Researcher: The target is an EthD domain-containing protein from Mycobacteriales: MSAAVLFAWSSPTSQETDAEFNQWYDTVHAPQVKEAIGTEVRLNRYLLSEPNADNAATVPRYLAVYEFSDTDVATAHAALMGAFKGRKFDMSPTIDSKAGSMQWYTPVQ

The starting minibinder is: SSEELRKKYEKEVLKYLEENKDKSEGIKILGELLKKMIETGDVKEFHDKLFEEVDNDKAVREFFDKFAEQLFFLLVGG

Backbone model:
Amino acid sequence: MSAAVLFAWSSPTSQETDAEFNQWYDTVHAPQVKEAIGTEVRLNRYLLSEPNADNAATVPRYLAVYEFSDTDVATAHAALMGAFKGRKFDMSPTIDSKAGSMQWYTPVQ
Amino acid sequence: SSEELRKKYEKEVLKYLEENKDKSEGIKILGELLKKMIETGDVKEFHDKLFEEVDNDKAVREFFDKFAEQLFFLLVGG
């Protein structure tokens, strides 16, 4: 059972960069995040799907859900911070930082 | 909100880089690249220049140490 969850929202800069963005995210970025936290991280990625077509995004929006076993929010955040300071993240020009956000959760139980 | 915090951090970091641009060429360039990042959302040039300079430019190292958490949020926060 997960002790903490990270919701990481991201988007490519455009429809045209979508394929390259997902290639980088899946093969470079997500592995680097997992390495920073450890082997007990589970990741599932989702594409935003608006049931109301009038409300559909013009650029794809993705949610990465990282689930951390036996790790609290403060510890996981510090590990990501340490990896950042250690230059462990290779960034892509295809990610739009203006569309990014992160939220941290703990179980309600 | 996340967007409010992003705007706050962008403003704080940019203010520091502009006020200290005379300390080194690295600081001046980082200020220019941050403006471009704020406008476009593209973090790569600023990120790569930051880490290129952090070991070689004392002013950049001081900047990084002061704003490390804000920079993490702005550069990796998605």
């Amino acid at each position: 059972m997960s002790a903490a969850v990270l919701f990481a929202w991201s988007s490519p800069t455009s429809q045209e960069t979508d394929a390259e963005f997902n290639q980088w995210y899946d093969t470079v970025h997500a592995p680097q995040v997992k390495e920073a936290i450890g082997t007990e991280v589970r990741l599932n990625r989702y594409l935003l799907s608006e049931p109301n077509a009038d409300n559909a995004a013009t650029v794809p929006r993705y949610l990465a859900v990282y689930e951390f076993s036996d790790t609290d929010v403060a510890t996981a955040h510090a590990a990501l911070m340490g990896a950042f300071k250690g230059r462990k993240f290779d960034m892509s020009p295809t990610i739009d930082s203006k569309a990014g956000s992160m939220q941290w959760y703990t179980p309600v139980q | 909100s996340s967007e409010e915090l992003r705007k706050k951090y962008e403003k704080e970091v940019l203010k520091y880089l502009e006020e200290n641009k005379d300390k080194s060429e690295g600081i001046k360039i980082l200020g220019e690249l941050l403006k471009k990042m704020i406008e476009t959302g593209d973090v790569k040039e600023f990120h790569d220049k930051l880490f290129e300079e952090v070991d070689n430019d004392k002013a950049v190292r001081e900047f990084f140490d002061k704003f490390a958490e804000q920079l993490f949020f702005l550069l990796v926060g998605g």

Modeller: All structures and binding outcomes here are computer predictions, not measurements.

Researcher: The first mutant is G78L, at the binder's C-terminus, where the glycine backbone hydrogen-bonds to target Tyr25. What happens?

Modeller: It is predicted to improve binding and becomes the parent. Leucine nestles against target Leu6, Leu80 and Met102, and its backbone bonds to His29 and Tyr66 as well as Tyr25. Filling this hydrophobic pocket probably outweighs a lost backbone bond between binder Gly77 and target Ser101.

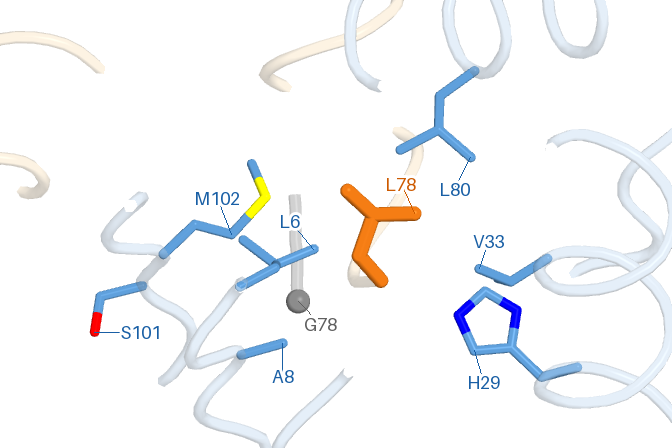
G78L near target Leu6, Leu80 and Met102, with the old residue gray, the new one orange and the target's residues blue. The close-ups each come from a single predicted structure, whose polar contacts are dashed; only those that persist from model to model count as bonds in the text.

Researcher: What about R61E with L78N? Arg61, in helix 4, sits near the like-charged target Arg87, and Leu78 occupies that pocket.

Modeller: Computed binding goes down sharply. Glu61 finds no lasting partner, and Asn78 touches only target Ser101. A polar amide plausibly suits the greasy pocket poorly, though either replacement could contribute.

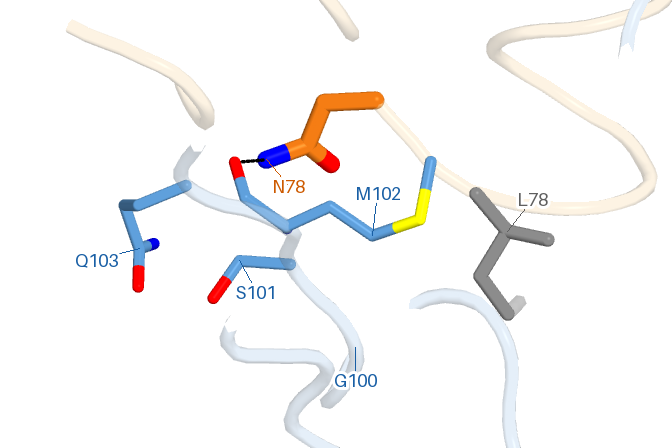
L78N near target Ser101 and Met102, with the old binder overlaid on the new pose.

Researcher: And R61D with A68E? Ala68, also in helix 4, grazes target Met81, Phe84 and Lys85.

Modeller: This mutant is far inferior by the score. Asp61 makes no stable contact, and Glu68 lies against target Met81. Binder Asp65 gains a salt bridge to target Lys85, while binder Asp55 loses its bridge to Arg87. A carboxylate beside a hydrophobic surface may be costly, but its effect isn't isolated.

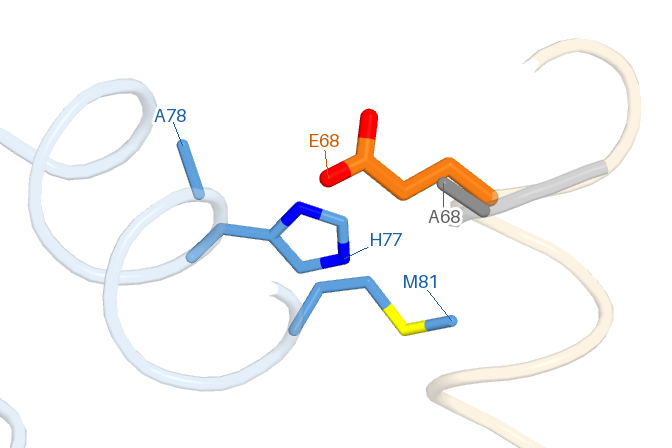
A68E near target His77 and Met81, with the old binder overlaid on the new pose.

Researcher: Next come T40I and L75P. Thr40, in helix 2, brushes target Asp96 and Lys98; Leu75, at the end of helix 4, rests on target Phe84.

Modeller: The pair is predicted to impair binding. Ile40 only skims Lys98, and Pro75 meets Ser97 instead of Phe84. Binder Leu78 also loses target His29 and Leu80. Proline may distort the helix end that positions the tail.

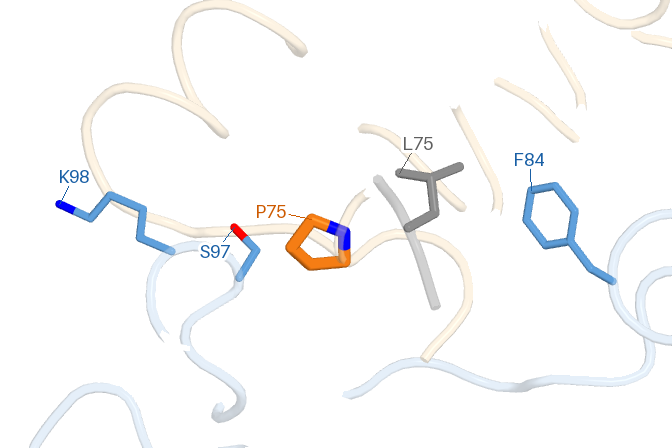
L75P with target Phe84, Ser97 and Lys98.

Researcher: How does V76D fare? That tail valine touches target Phe84 and Phe89.

Modeller: It is predicted to bind much more weakly. Aspartate keeps Phe89 but loses Phe84. The likely cost is shielding a charge from water beside aromatic rings that suit a nonpolar side chain.

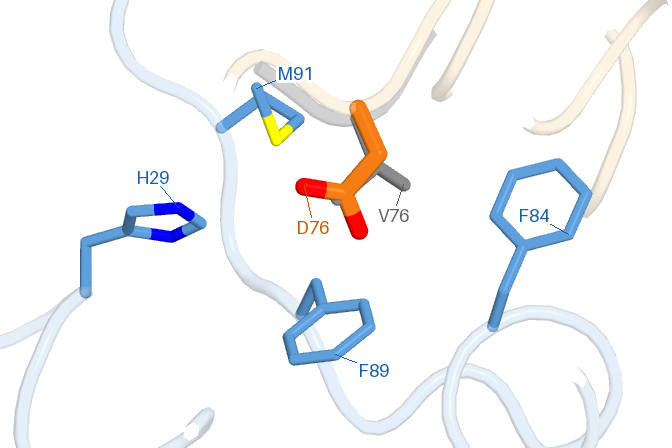
V76D with target His29, Phe84 and Phe89.

Researcher: What of E69M with L75F? Both lie in helix 4, Glu69 against target Met81 and Leu75 against Phe84.

Modeller: Computed binding drops steeply. Both new residues keep those partners, but binder Val76 comes away from target Phe84 and Phe89. The bulkier ring at 75 may displace it, although Met69 could share the blame.

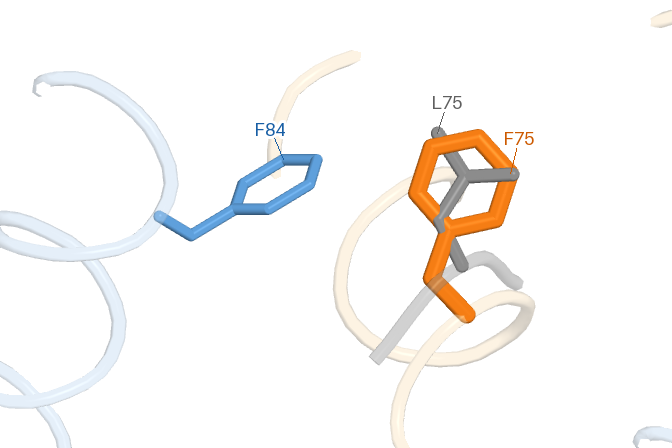
L75F beside target Phe84.

Researcher: Does I38T matter? Ile38, in helix 2, just reaches target Lys98.

Modeller: Predicted binding is essentially unchanged, and the parent stays. Threonine makes the same glancing contact, suggesting this side chain contributes little to the interface.

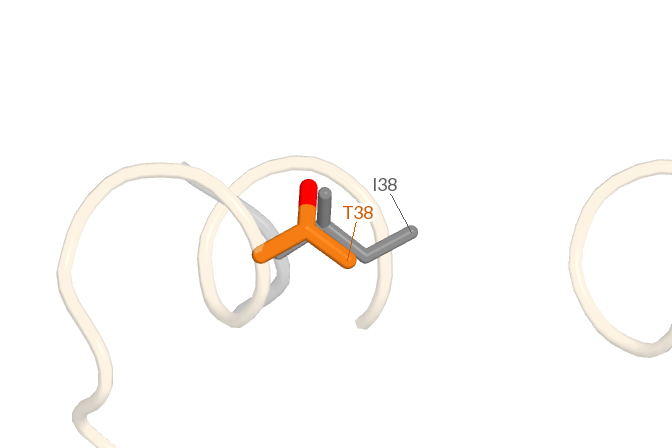
I38T, with no target residue near enough to draw.

Researcher: Take R6I with F51I. In this parent, Arg6 in helix 1 lightly touches target Ser97 and Lys98, and Phe51 in helix 3 lies against Phe84 and Arg87.

Modeller: The mutant is inferior by the score. Ile6 contacts Lys98, while Ile51 keeps Arg87 but loses Phe84. Binder Leu78 also loses its bond to target His29. Giving up ring-to-ring contact at 51 is a plausible cause, though the replacements can't be separated.

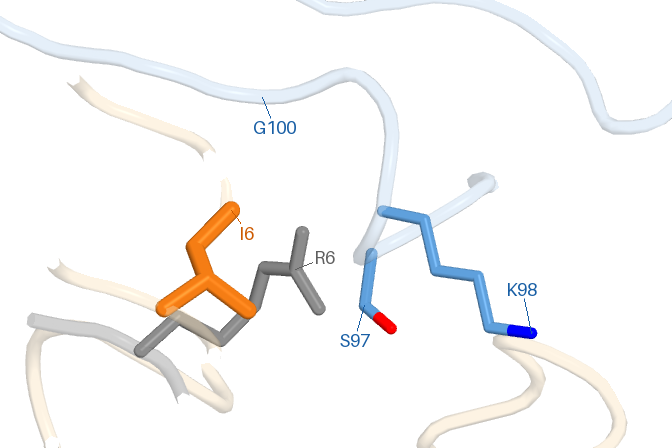
R6I with target Ser97, Lys98 and Gly100.

Researcher: And D42Y? Asp42, in the loop before helix 3, sits against target Pro93.

Modeller: It is predicted to bind more weakly. Tyrosine only grazes Pro93 and Ser97, and hydrogen bonds disappear from binder His47 to target Phe89 and from binder Leu78 to target His29. The large ring may fit poorly and shift the binder.

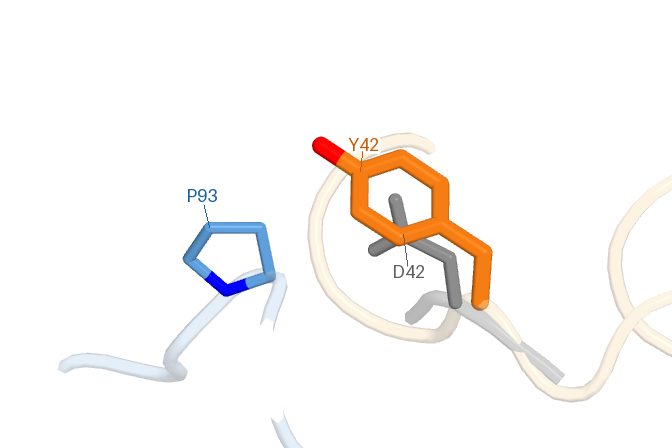
D42Y beside target Pro93.

Researcher: What happens with S2N and F67Y? Ser2, in helix 1, touches target Ser101; Phe67, in helix 4, has no persistent target contact.

Modeller: Computed binding goes up, and both replacements enter the parent. Asn2 keeps Ser101 and adds a hydrogen bond to the backbone of target Met102, while Tyr67 still has no regular partner. That bond at a target strand may explain the gain, but an indirect effect of Tyr67 remains possible.

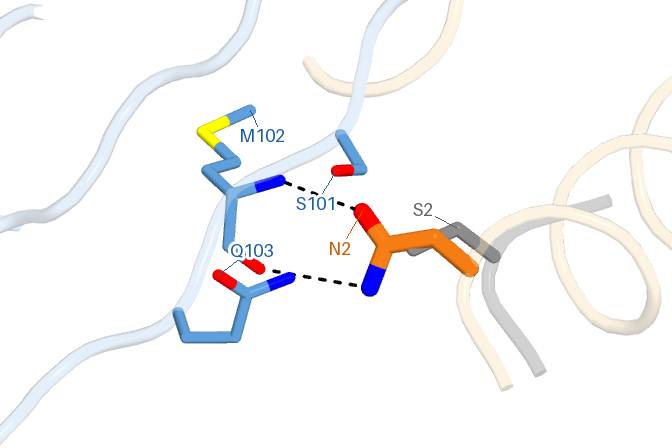
S2N with target Ser101, Met102 and Gln103.

Researcher: Now K44E with L78I. Lys44, in helix 3, lies along target Ser92 and Pro93. Leu78 has its pocket, which here includes target Val33.

Modeller: Together they are predicted to impair binding severely. Glu44 hardly reaches Pro93. Ile78 contacts target Ala8 and Met102 but loses Leu6, Val33 and Leu80, and of its backbone bonds only that to Tyr25 survives. Branching close to the backbone may seat it badly, and the shorter side chain at 44 may add to the loss.

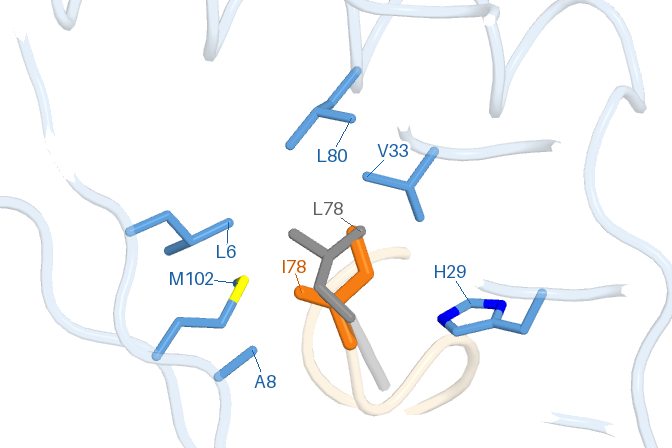
L78I with target Leu6, Ala8, Val33, Leu80 and Met102.

Researcher: And L78I with F72W? Phe72, in helix 4, rests against target Leu80, Met81 and Phe84.

Modeller: Computed binding falls a long way. Trp72 adds target His77 and Met102, yet Ile78 has only Ala8 and the Tyr25 bond. The recurring loss of pocket contacts points toward isoleucine, although tryptophan might also crowd the tail.

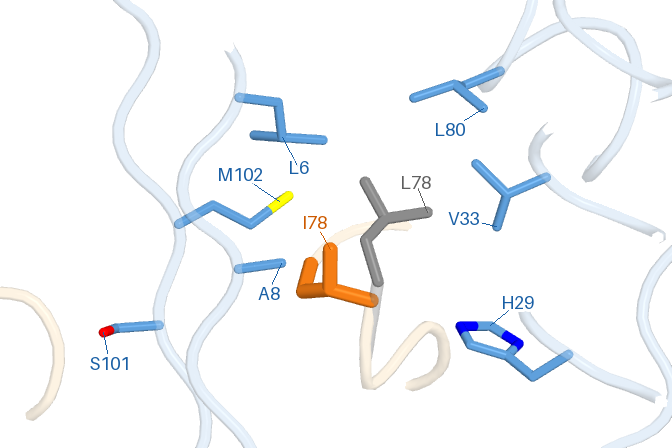
L78I with target Leu6, Ala8, His29 and Met102.

Researcher: What does H47Y do? His47, in helix 3, touches target Met91 and hydrogen-bonds to the backbone of Phe89.

Modeller: It is about level with the parent by the score, so it isn't kept. Tyrosine preserves both interactions and adds target Phe84. One ring seems to substitute for another, with no evident reward for the extra contact.

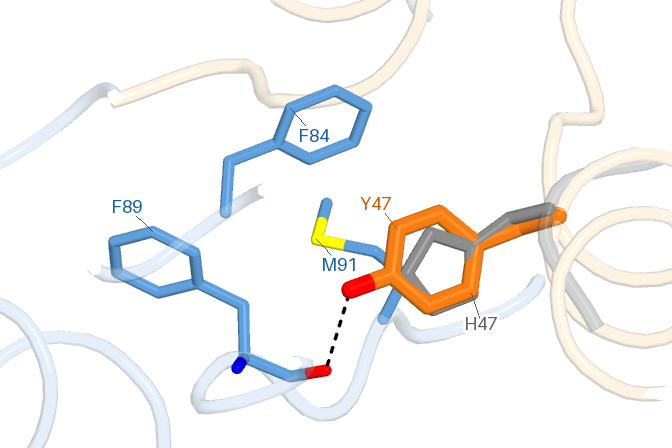
H47Y with target Phe84, Phe89 and Met91.

Researcher: How about N2F with D42I? Asn2 has its contacts with target Ser101 and Met102, and Asp42 touches Pro93.

Modeller: This mutant is superior by the score and becomes the parent. Phe2 gives up the hydrogen bond but spreads over target Gly100, Ser101 and Met102. Ile42 reaches Thr13 as well as Pro93, and binder Lys44 gains target Met91. Broader nonpolar coverage probably helps, with isoleucine perhaps compact enough to fit where tyrosine didn't, but neither replacement earns the credit alone.

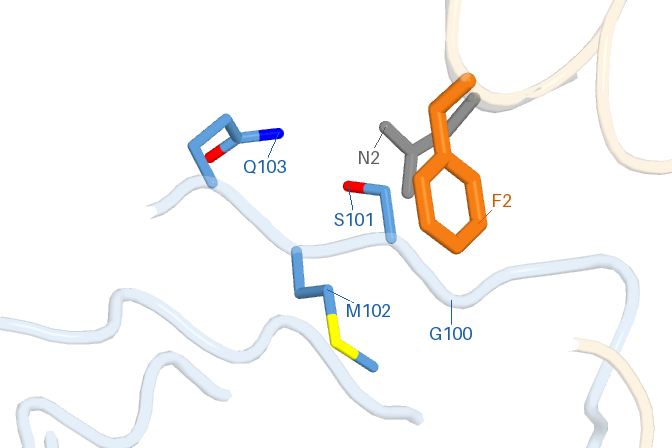
N2F with target Gly100, Ser101 and Met102.

Researcher: And H47R, at the histidine that meets target Phe89 and Met91?

Modeller: A large loss of binding is predicted. Arginine keeps Met91 but drops the Phe89 bond, and backbone bonds from binder Glu39 and Gly41 to target Lys98 and Ser97 are lost. A long, charged side chain probably suits this nonpolar patch less well than a ring.

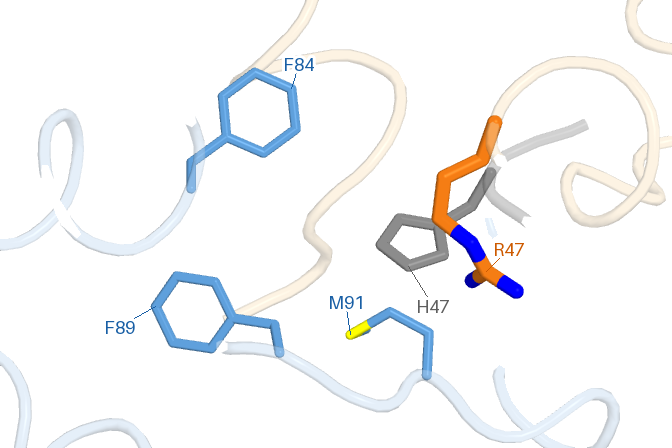
H47R with target Phe84, Phe89 and Met91.

Researcher: What about F2N with R61E? Phe2 covers target Gly100 through Met102, and Arg61 is still near target Arg87.

Modeller: The mutant is predicted to bind far more weakly. Its placement on the target is too uncertain for contacts to explain why. Asn2 served in an earlier parent, whereas every mutant with an acid at 61 has fared badly, so suspicion falls on Glu61 without proof.

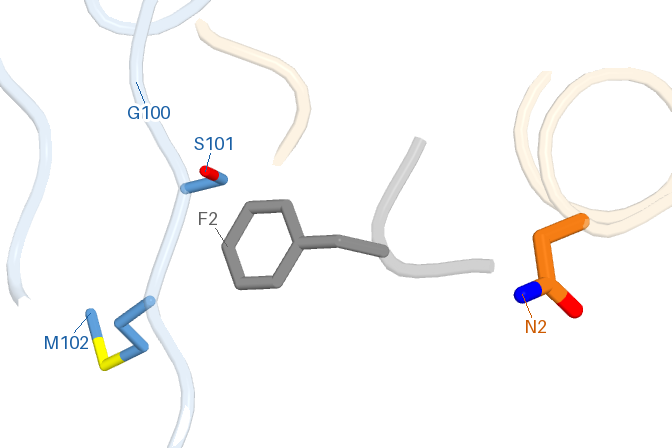
F2N near target Gly100, Ser101 and Met102, with the mutant overlaid on the parent's pose.

Researcher: Consider H47F with R61K, changing the histidine by target Phe89 and Met91 and the arginine near target Arg87.

Modeller: Computed binding holds roughly steady, and the parent remains. Phe47 contacts target Phe84, Phe89 and Met91 without the hydrogen bond, while Lys61 has no consistent partner. Nonpolar contact may compensate for the bond, suggesting that a ring is what matters at 47.

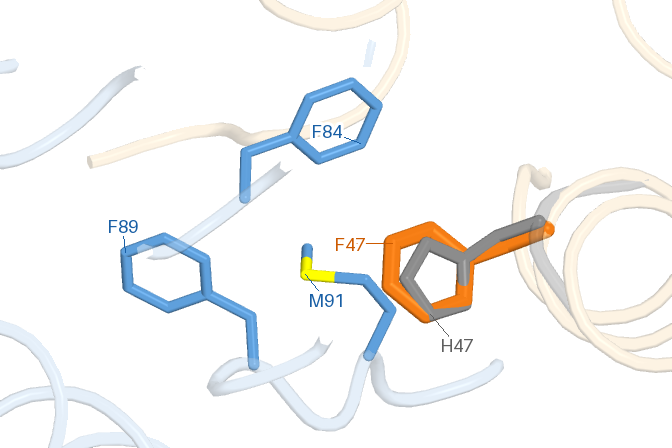
H47F with target Phe84, Phe89 and Met91.

Researcher: And K44E with L78V? Lys44 now runs along target Met91, Ser92 and Pro93, and Leu78 meets Leu6, Leu80 and Met102.

Modeller: Computed binding goes down. Glu44 retains only Pro93. Val78 touches target Leu6, Val33, Tyr66 and Met102, but loses Leu80 and the backbone bond to Tyr66. Both side chains are shorter, so reduced reach at either could be responsible.

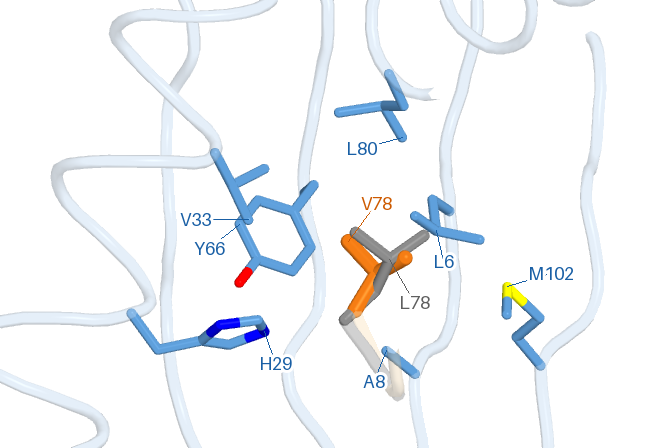
L78V with target Leu6, Val33, Tyr66, Leu80 and Met102.

Researcher: Which design is best overall?

Modeller: The parent carrying S2F, D42I, F67Y and G78L. It is predicted to bind much more tightly than the start, with a confidently modelled interface: SFEELRKKYEKEVLKYLEENKDKSEGIKILGELLKKMIETGIVKEFHDKLFEEVDNDKAVREFFDKYAEQLFFLLVGL

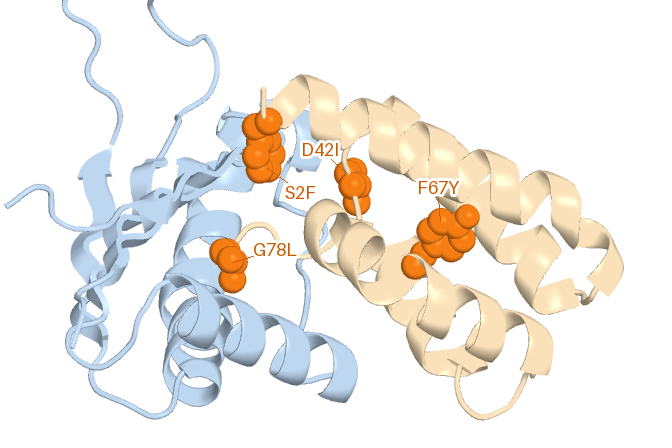
The final complex, with the target pale blue, the binder pale orange and side chains that differ from the start as orange spheres.

Researcher: What does this target want from a binder?

Modeller: The predictions favor leucine at binder position 78, filling the pocket of target Leu6, Leu80 and Met102 while its backbone bonds to Tyr25, His29 and Tyr66. They favor hydrophobic cover around target Phe84, supplied by binder Phe51, Phe64, Leu71, Phe72, Leu75 and Val76, and an uncharged ring at 47 beside target Phe89 and Met91. Binder Phe2 on the target's Ser101 strand and Ile42 by Pro93 are favored as a pair. The best design also keeps Lys44 along the target's Pro93 loop, the salt bridge from Asp55 to target Arg87, and backbone bonds to target Ser97 and Lys98.

The clearest things to avoid are aspartate at binder position 76, arginine at 47 and tyrosine at 42. With less certainty, since they come only in pairs, the predictions also disfavor asparagine, isoleucine or valine at 78, proline or phenylalanine at 75, and acids at 44, 61 or 68, even where an acid removes an apparent charge repulsion.